Researcher: What surface of the target does this binder cover?

Modeller: It covers a largely hydrophobic patch on the phosphocarrier protein HPr from Halodesulfovibrio. A short, leucine-rich helix forms the centre, bordered by loops, the start of another helix and a polar strand. The structures and binding outcomes discussed here are all predictions, with no measurement behind them.

Researcher: The target sequence is: MEPTGENNSLEAVVCVENELGLHARPAGKVAQLAQSFQADIAFWVADQQADAKSILDILSLAAPQGTEICIKASGSDASEALEQISQLFHDKFEGDR

The starting design, a 64-residue minibinder, is: SKARVEAIYKRILESIRKNVLDDAQLRSMAKAFVSVMKLKMSPEREERFFEAFKEYVREVKAAQ

A model of the two together, with the target as the first chain:
């Protein structure tokens, strides 16, 4: 999904495609990637929010396969962050189950 | 606050690194995290979180 382009934050929607859901290995990979950006990055599932730079926050979503996550980013590199994080979800976290 | 959350994460990580924890102790830590962070979880979500939390602990231990 393409970012919406809002000035206060940019958004993209991704889907958890991993059979085992957003478990520790994929959560660690996305948190590490998110930490490489200056932007503030949040994952939203319904009304539940997680700091994308925090593996424990991400794990607290407990998102199973098929869950849609709205990624919201704001900051100087928010567009690049959304693009790279979305690609990681699409690639199933470089082959993690 | 962000500083409070970071302190909580640091204490959890230190406890995982310093101790050998059985499933009951890990469940207690996961429940404490949910409580301290004021998260609202269904029973199904809490069980999925606990399983993911156990995997996280195994990854931390493997990296030592």

How do they fit together?

Modeller: The binder's third helix supplies most of the interface. Its Phe49, Phe53 and Tyr56 lie over the target's Ile55, Leu56, Leu59 and Ser60, while its Arg45, Arg48 and Glu55 make hydrogen bonds around the rim. From the other helices, binder Tyr9, Ile12 and Phe33 gather around target Leu56.

Researcher: The first trial changes binder tyrosine 56 to aspartate, in helix 3. What happens?

Modeller: Predicted binding is sharply reduced, so the starting design remains the parent, the one that receives the next edit. Tyrosine rests against target Ile55, Leu56 and Leu59, whereas the aspartate variant cannot be placed reliably on the target. A short, charged side chain probably suits this nonpolar surface poorly.

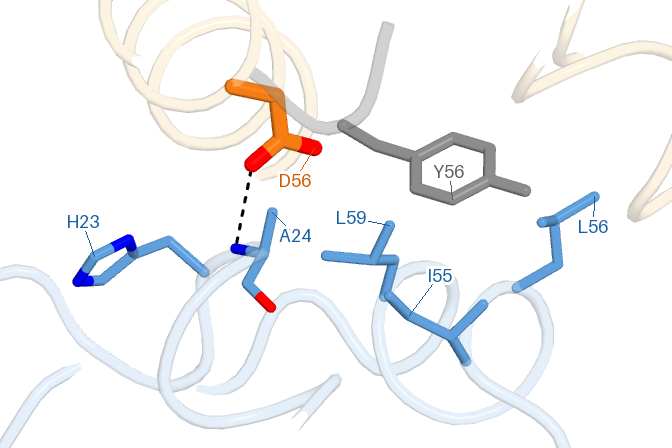
Tyrosine 56 to aspartate, with the old side chain in gray, the new one in orange, and target His23, Ala24, Ile55, Leu56 and Leu59 in blue. Only one of the repeated predictions is pictured each time, with dashes for its possible hydrogen bonds; the text follows the consensus of the predictions, so the two can differ.

Researcher: What about leucine 39 to phenylalanine, in a binder loop?

Modeller: It is computed to be strongly unfavorable and is dropped. Leucine only grazes target Ser60, while phenylalanine leans against target Gln48. That contact does not explain so large a loss, though the loop may have trouble accommodating a rigid ring.

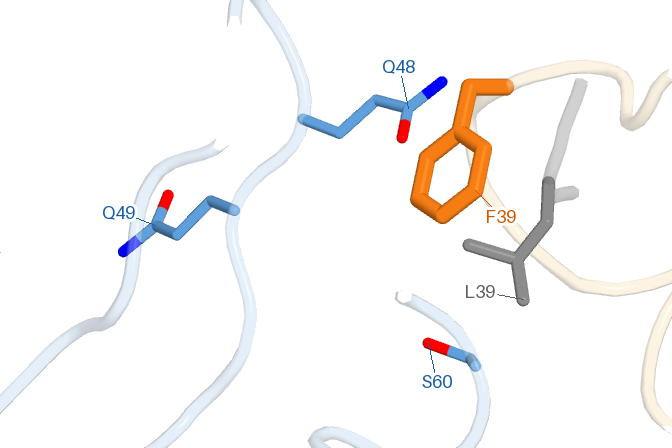
Leucine 39 to phenylalanine, with target Gln48, Gln49 and Ser60.

Researcher: And methionine 37 to lysine, in the binder's second helix?

Modeller: Predicted affinity increases, and this design becomes the parent. Methionine hardly engages target Asp57, but lysine forms a salt bridge with it. Lysine is similarly long and flexible, and its positive tip likely accounts for the gain. Nearby, binder Leu39 now meets target Gln48, and binder Arg45 shifts its packing from that glutamine to target Ala62.

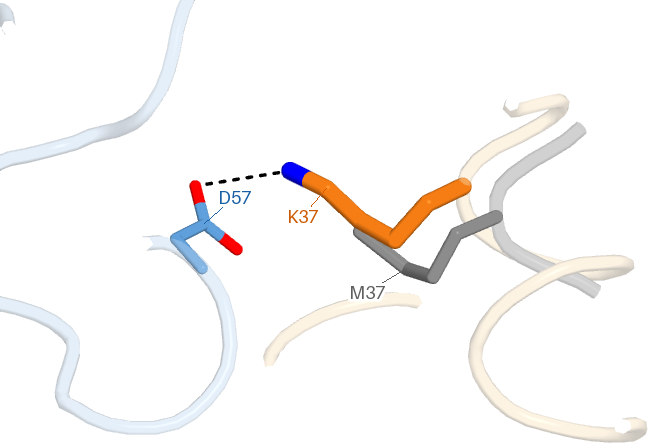
Methionine 37 to lysine, beside target Asp57.

Researcher: How does alanine 52 to phenylalanine fare, in binder helix 3?

Modeller: It outperforms the parent in silico and is carried forward with Lys37. Alanine scarcely reaches target Ala24 and Leu59, whereas the ring settles among target Leu22, His23, Leu59 and Ala62. It appears to fill a hollow that a methyl group leaves open. Binder Glu55 also gains a hydrogen bond to the backbone of target Arg25.

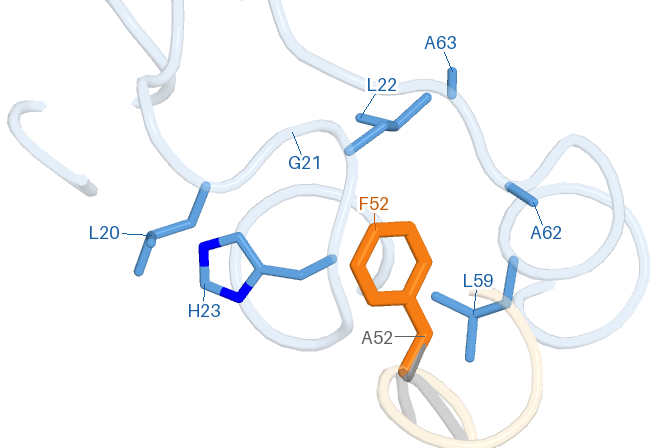
Alanine 52 to phenylalanine, with target Leu22, His23, Leu59 and Ala62.

Researcher: At the same position, what does phenylalanine 52 to tyrosine do?

Modeller: Predicted binding is essentially unchanged, so phenylalanine stays. Tyrosine keeps the same ring contacts and adds a hydrogen bond to the backbone of target Leu20. That bond may only repay the cost of taking the hydroxyl out of water.

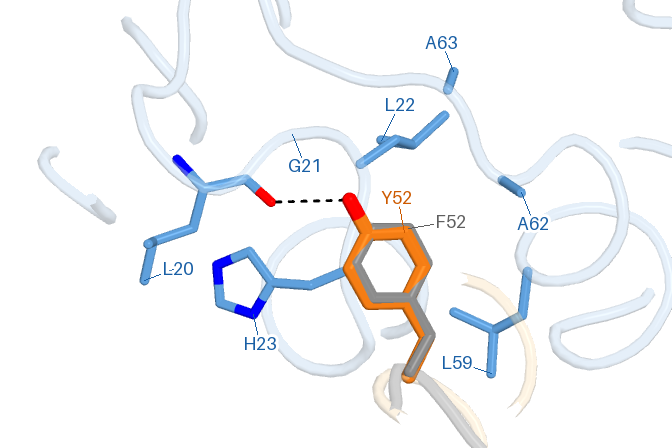
Phenylalanine 52 to tyrosine, with target Leu20, Leu22, His23, Leu59 and Ala62.

Researcher: What comes of changing binder tyrosine 56 to valine?

Modeller: Predicted affinity decreases steeply, and the edit is discarded. Valine gives up target Ile55, Leu56 and Leu59 and touches Ala24 instead. Hydrogen bonds from binder Tyr9 to target Asp57 and from binder Glu55 to target Arg25 also disappear. Hydrophobicity alone seems insufficient here without the reach of a larger side chain.

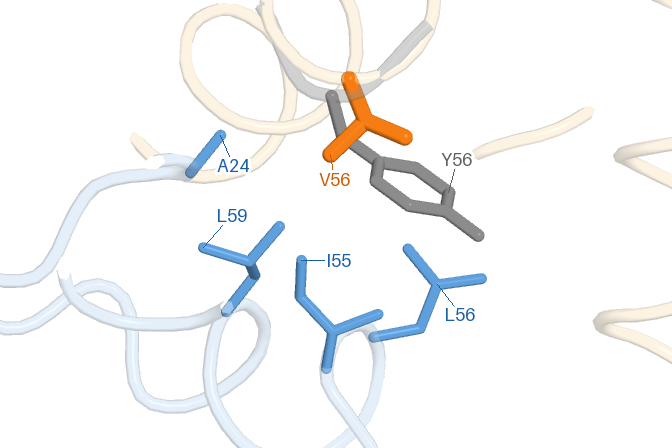
Tyrosine 56 to valine, with target Ala24, Ile55, Leu56 and Leu59.

Researcher: In the binder's first helix, what about isoleucine 12 to histidine?

Modeller: That is computed to be unfavorable, and isoleucine is retained. It sits against target Leu56, while histidine makes no lasting contact with the target. The more polar ring is probably a poorer neighbour for that leucine.

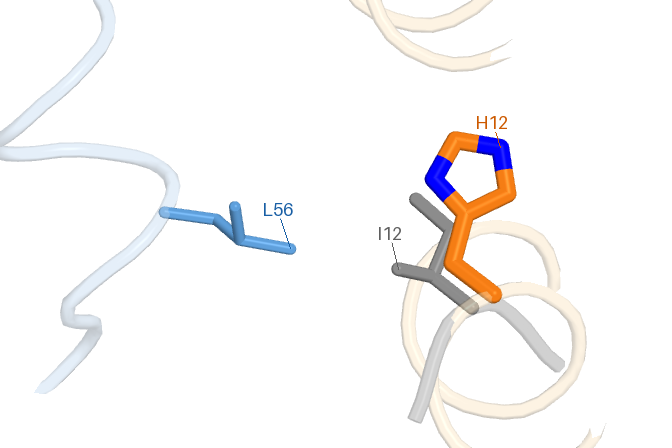
Isoleucine 12 to histidine, near target Leu56.

Researcher: And glutamate 59 to alanine, toward the end of binder helix 3?

Modeller: Predicted affinity holds about level, and the parent stands. Glutamate only brushes target Arg25, and alanine has no consistent partner. Opposite charges can look like a useful pair, but this one apparently contributes little.

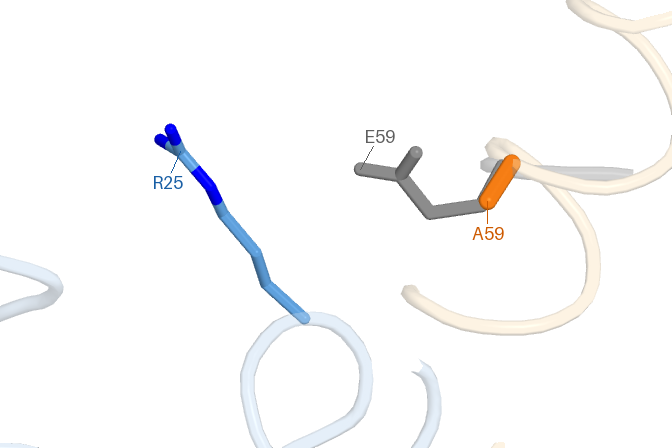
Glutamate 59 to alanine, near target Arg25.

Researcher: What is the effect of arginine 45 to phenylalanine, early in that helix?

Modeller: Predicted binding is reduced, so arginine stays. It hydrogen-bonds to target Gln48 and to the backbone of target Ser60 and Leu61. Phenylalanine replaces those bonds with nonpolar contact against target Leu61 and Ala62, which seems a poor exchange. Elsewhere, binder Ile12 and Met41 lose their target contacts, and binder Glu6 comes close to the like-charged target Asp51.

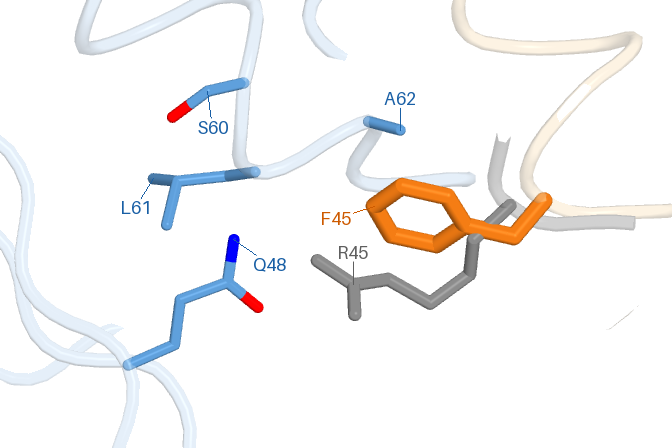
Arginine 45 to phenylalanine, with target Gln48, Ser60, Leu61 and Ala62.

Researcher: How does binder phenylalanine 52 to isoleucine compare with the parent?

Modeller: It underperforms in silico and is set aside. Isoleucine still meets target His23 and Leu59 but loses Leu22 and Ala62, and binder Glu55 no longer bonds to the backbone of target Arg25. Taken with alanine and tyrosine, this suggests that spanning the hollow takes a broad ring.

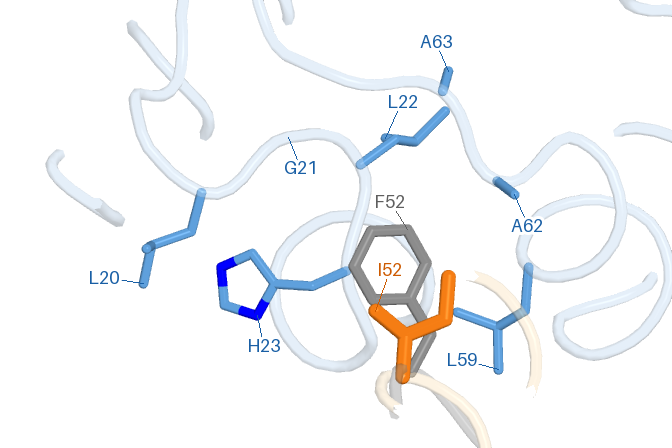
Phenylalanine 52 to isoleucine, with target Leu22, His23, Leu59 and Ala62.

Researcher: What about binder glutamate 59 to glutamine?

Modeller: The edit is computed to be neutral and is not kept. Glutamine trades the faint contact with target Arg25 for one with target Ala24. As with alanine, removing the negative charge has no evident cost.

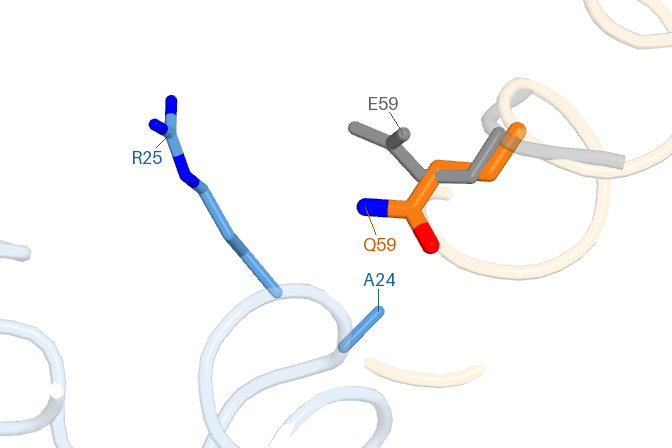
Glutamate 59 to glutamine, with target Ala24 and Arg25.

Researcher: And arginine 48 to lysine, also in binder helix 3?

Modeller: Predicted binding is about the same, and the parent keeps arginine. Arginine lies against target Ala62 and Pro64 and hydrogen-bonds to the alanine's backbone. Lysine retains only the packing with Ala62, so the other interactions seem dispensable, at least while the positive charge remains.

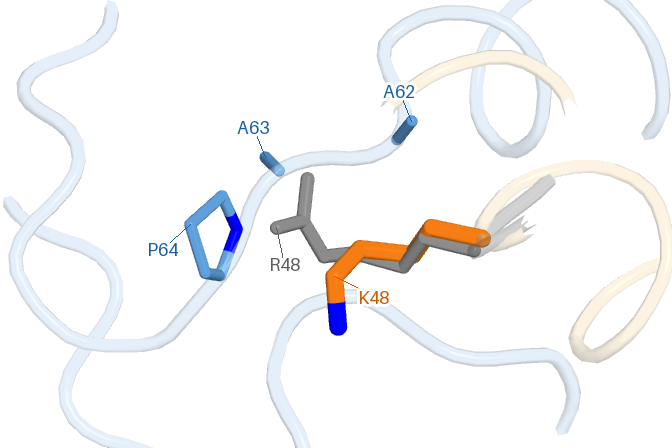
Arginine 48 to lysine, with target Ala62, Ala63 and Pro64.

Researcher: What does phenylalanine 53 to valine do, further along that helix?

Modeller: Predicted affinity decreases, and the edit is dropped. Phenylalanine presses against target Leu56, while valine only skims Leu56 and Leu59. Binder Tyr56 also loses touch with target Leu56, and binder Tyr9 and Glu55 lose hydrogen bonds. The small side chain may unsettle neighbouring packing, and valine's branching near the backbone is generally awkward in a helix.

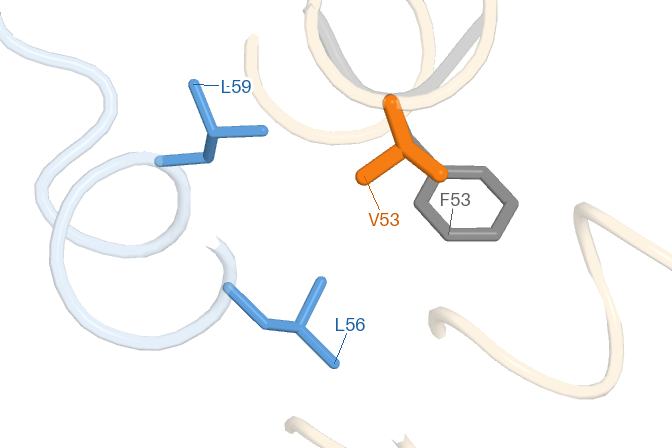
Phenylalanine 53 to valine, with target Leu56 and Leu59.

Researcher: How does binder tyrosine 56 to phenylalanine fare?

Modeller: Predicted binding is improved, so Phe56 joins Lys37 and Phe52 in the parent. The ring stays against target Ile55 and Leu59, though it leaves Leu56. Binder Phe33 and Lys37 close in on target Asp57 as binder Tyr9 loses its hydrogen bond there, and Lys37 gains one to the backbone of target Gln49. Alongside aspartate and valine, this suggests that the patch favors a large ring and does better without the polar hydroxyl.

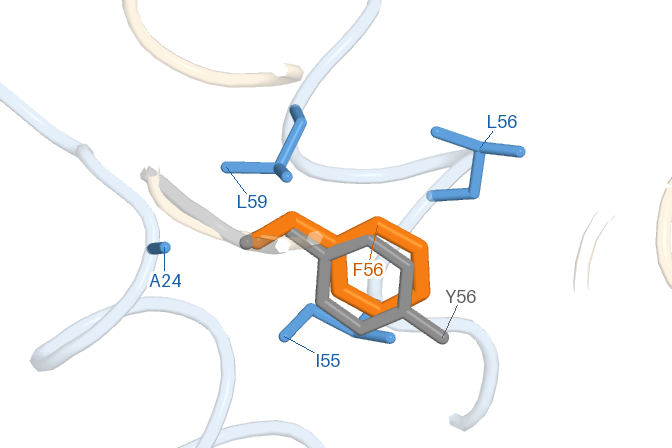
Tyrosine 56 to phenylalanine, with target Ala24, Ile55, Leu56 and Leu59.

Researcher: On that parent, what about glutamate 59 to leucine?

Modeller: There is no appreciable change in predicted affinity, and glutamate remains. It already touches target Ala24 in this parent, and leucine does the same. A hydrophobic side chain apparently finds little more to bury at this edge.

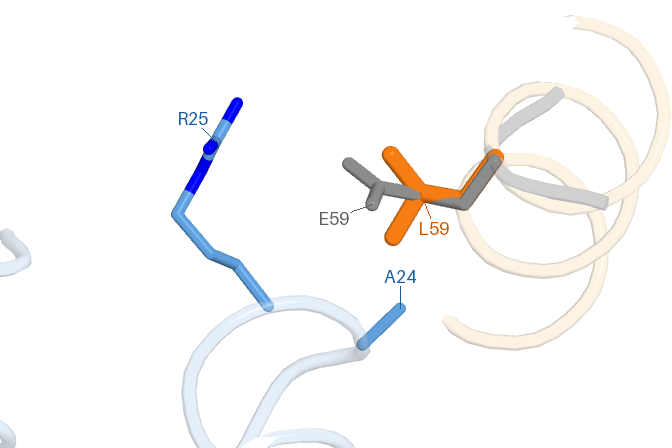
Glutamate 59 to leucine, with target Ala24 and Arg25.

Researcher: And phenylalanine 52 to tyrosine, now that the binder carries Phe56?

Modeller: It again matches the parent in silico and is not adopted. Tyrosine bonds to the backbone of target Leu20 and keeps Leu22, His23, Leu59 and Ala62, but lacks the contact that phenylalanine now makes with target Gly21. In both settings, the ring seems to do the useful work.

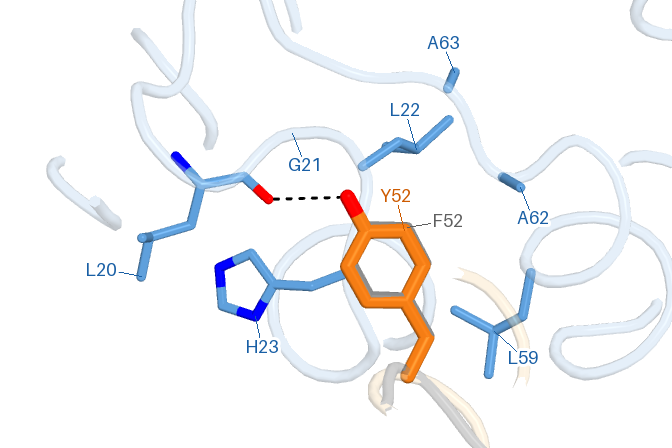
Phenylalanine 52 to tyrosine, with target Leu20, Gly21, Leu22, His23, Leu59 and Ala62.

Researcher: What happens with binder arginine 45 to glutamate?

Modeller: Predicted binding is greatly reduced, and the parent stands. Arginine hydrogen-bonds to target Gln48, but the glutamate variant has no dependable bound arrangement from which to read contacts. Neither glutamate nor phenylalanine has a positive charge or a side-chain hydrogen-bond donor, which may be why both fall short here.

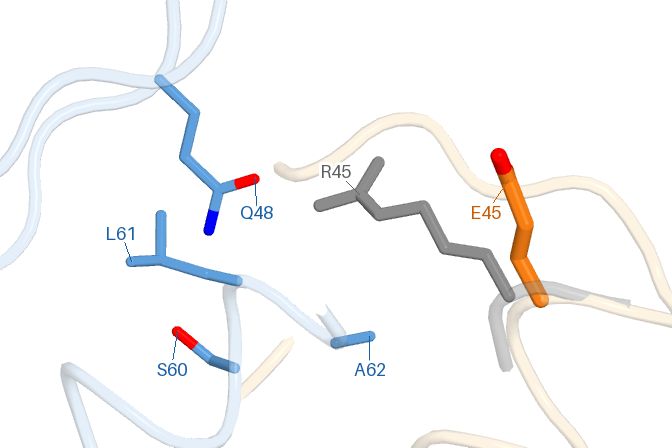
Arginine 45 to glutamate, overlaid on the parent's pose, with target Gln48, Ser60, Leu61 and Ala62.

Researcher: What about binder phenylalanine 53 to leucine?

Modeller: Predicted affinity is roughly unchanged, so phenylalanine is retained. Leucine reduces the firm contact with target Leu56 to a light touch on Leu56 and Leu59, and binder Lys37 loses its bond to target Gln49 and its packing with Asp57. Valine makes equally faint contacts yet underperforms its own parent, so these contacts do not explain the difference. Leucine's greater size and better fit in helices might.

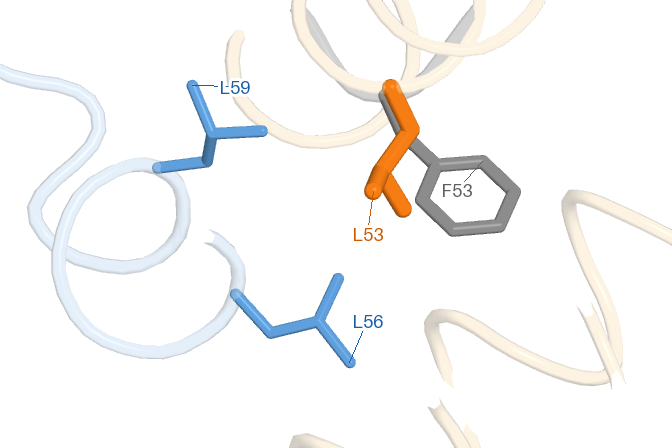
Phenylalanine 53 to leucine, with target Leu56 and Leu59.

Researcher: And phenylalanine 49 to glutamine, in binder helix 3?

Modeller: It is computed to be about neutral and is not carried forward. Phenylalanine covers target Leu56, Leu59 and Ser60, while glutamine keeps only Ser60 and hydrogen-bonds to it. Binder Lys37 and Met41 lose some contact, but binder Ile8 reaches target Leu56 and binder Phe53 reaches target Leu59. Those neighbours and the new bond may compensate for the missing ring.

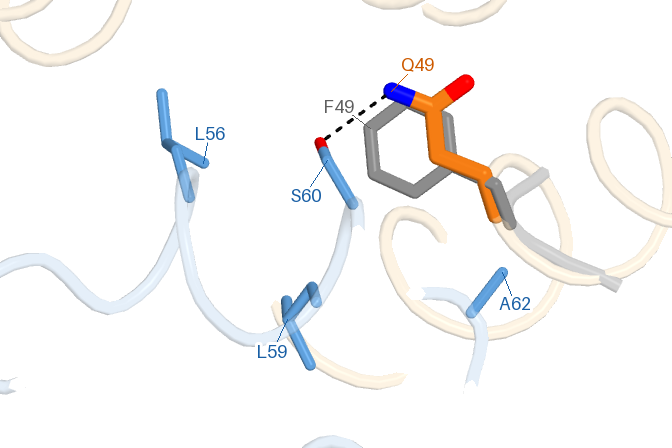
Phenylalanine 49 to glutamine, with target Leu56, Leu59, Ser60 and Ala62.

Researcher: Which design comes out best overall?

Modeller: The one combining methionine 37 to lysine, alanine 52 to phenylalanine and tyrosine 56 to phenylalanine. It far outperforms the starting design in silico, and its interface is predicted with confidence.

Its sequence is: SKARVEAIYKRILESIRKNVLDDAQLRSMAKAFVSVKKLKMSPEREERFFEFFKEFVREVKAAQ

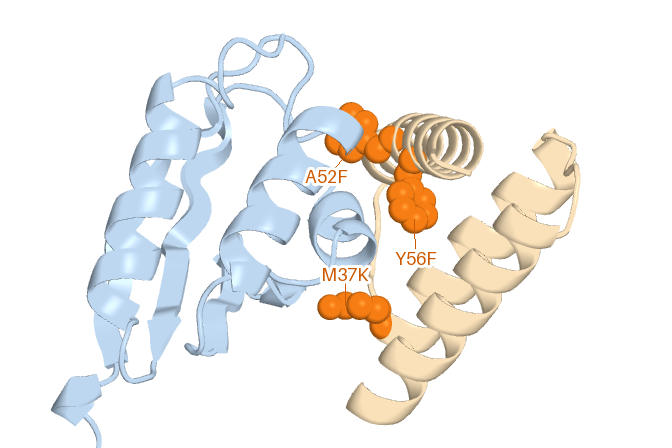
The whole final complex, with the target in pale blue, the binder in pale orange and the side chains that differ from the start as orange spheres.

Researcher: What does this target want from a binder, then?

Modeller: The predictions favor aromatic rings at binder positions 52 and 56. Phenylalanine or tyrosine at 52 spans target Leu22, His23, Leu59 and Ala62, and phenylalanine at 56 covers target Ile55 and Leu59. Around target Leu56, they favor nonpolar bulk, with isoleucine at binder position 12 and phenylalanine or leucine at 53.

At the rim, they favor lysine at binder position 37 to pair with target Asp57, and arginine at 45 to hydrogen-bond with target Gln48. Binder Glu55 bonds to target His23 and the adjoining backbone, though no trial tests it directly. Binder position 59 tolerates varied side chains, 48 accepts lysine and 49 accepts glutamine.

The predictions argue against aspartate or valine at binder position 56, alanine or isoleucine at 52, valine at 53, histidine at 12, phenylalanine at 39, and an aromatic or acidic replacement at 45. Overall, they favor side chains large enough to cover the hydrophobic centre, with positive, hydrogen-bonding partners along the polar edge formed by target Gln48 and Asp57.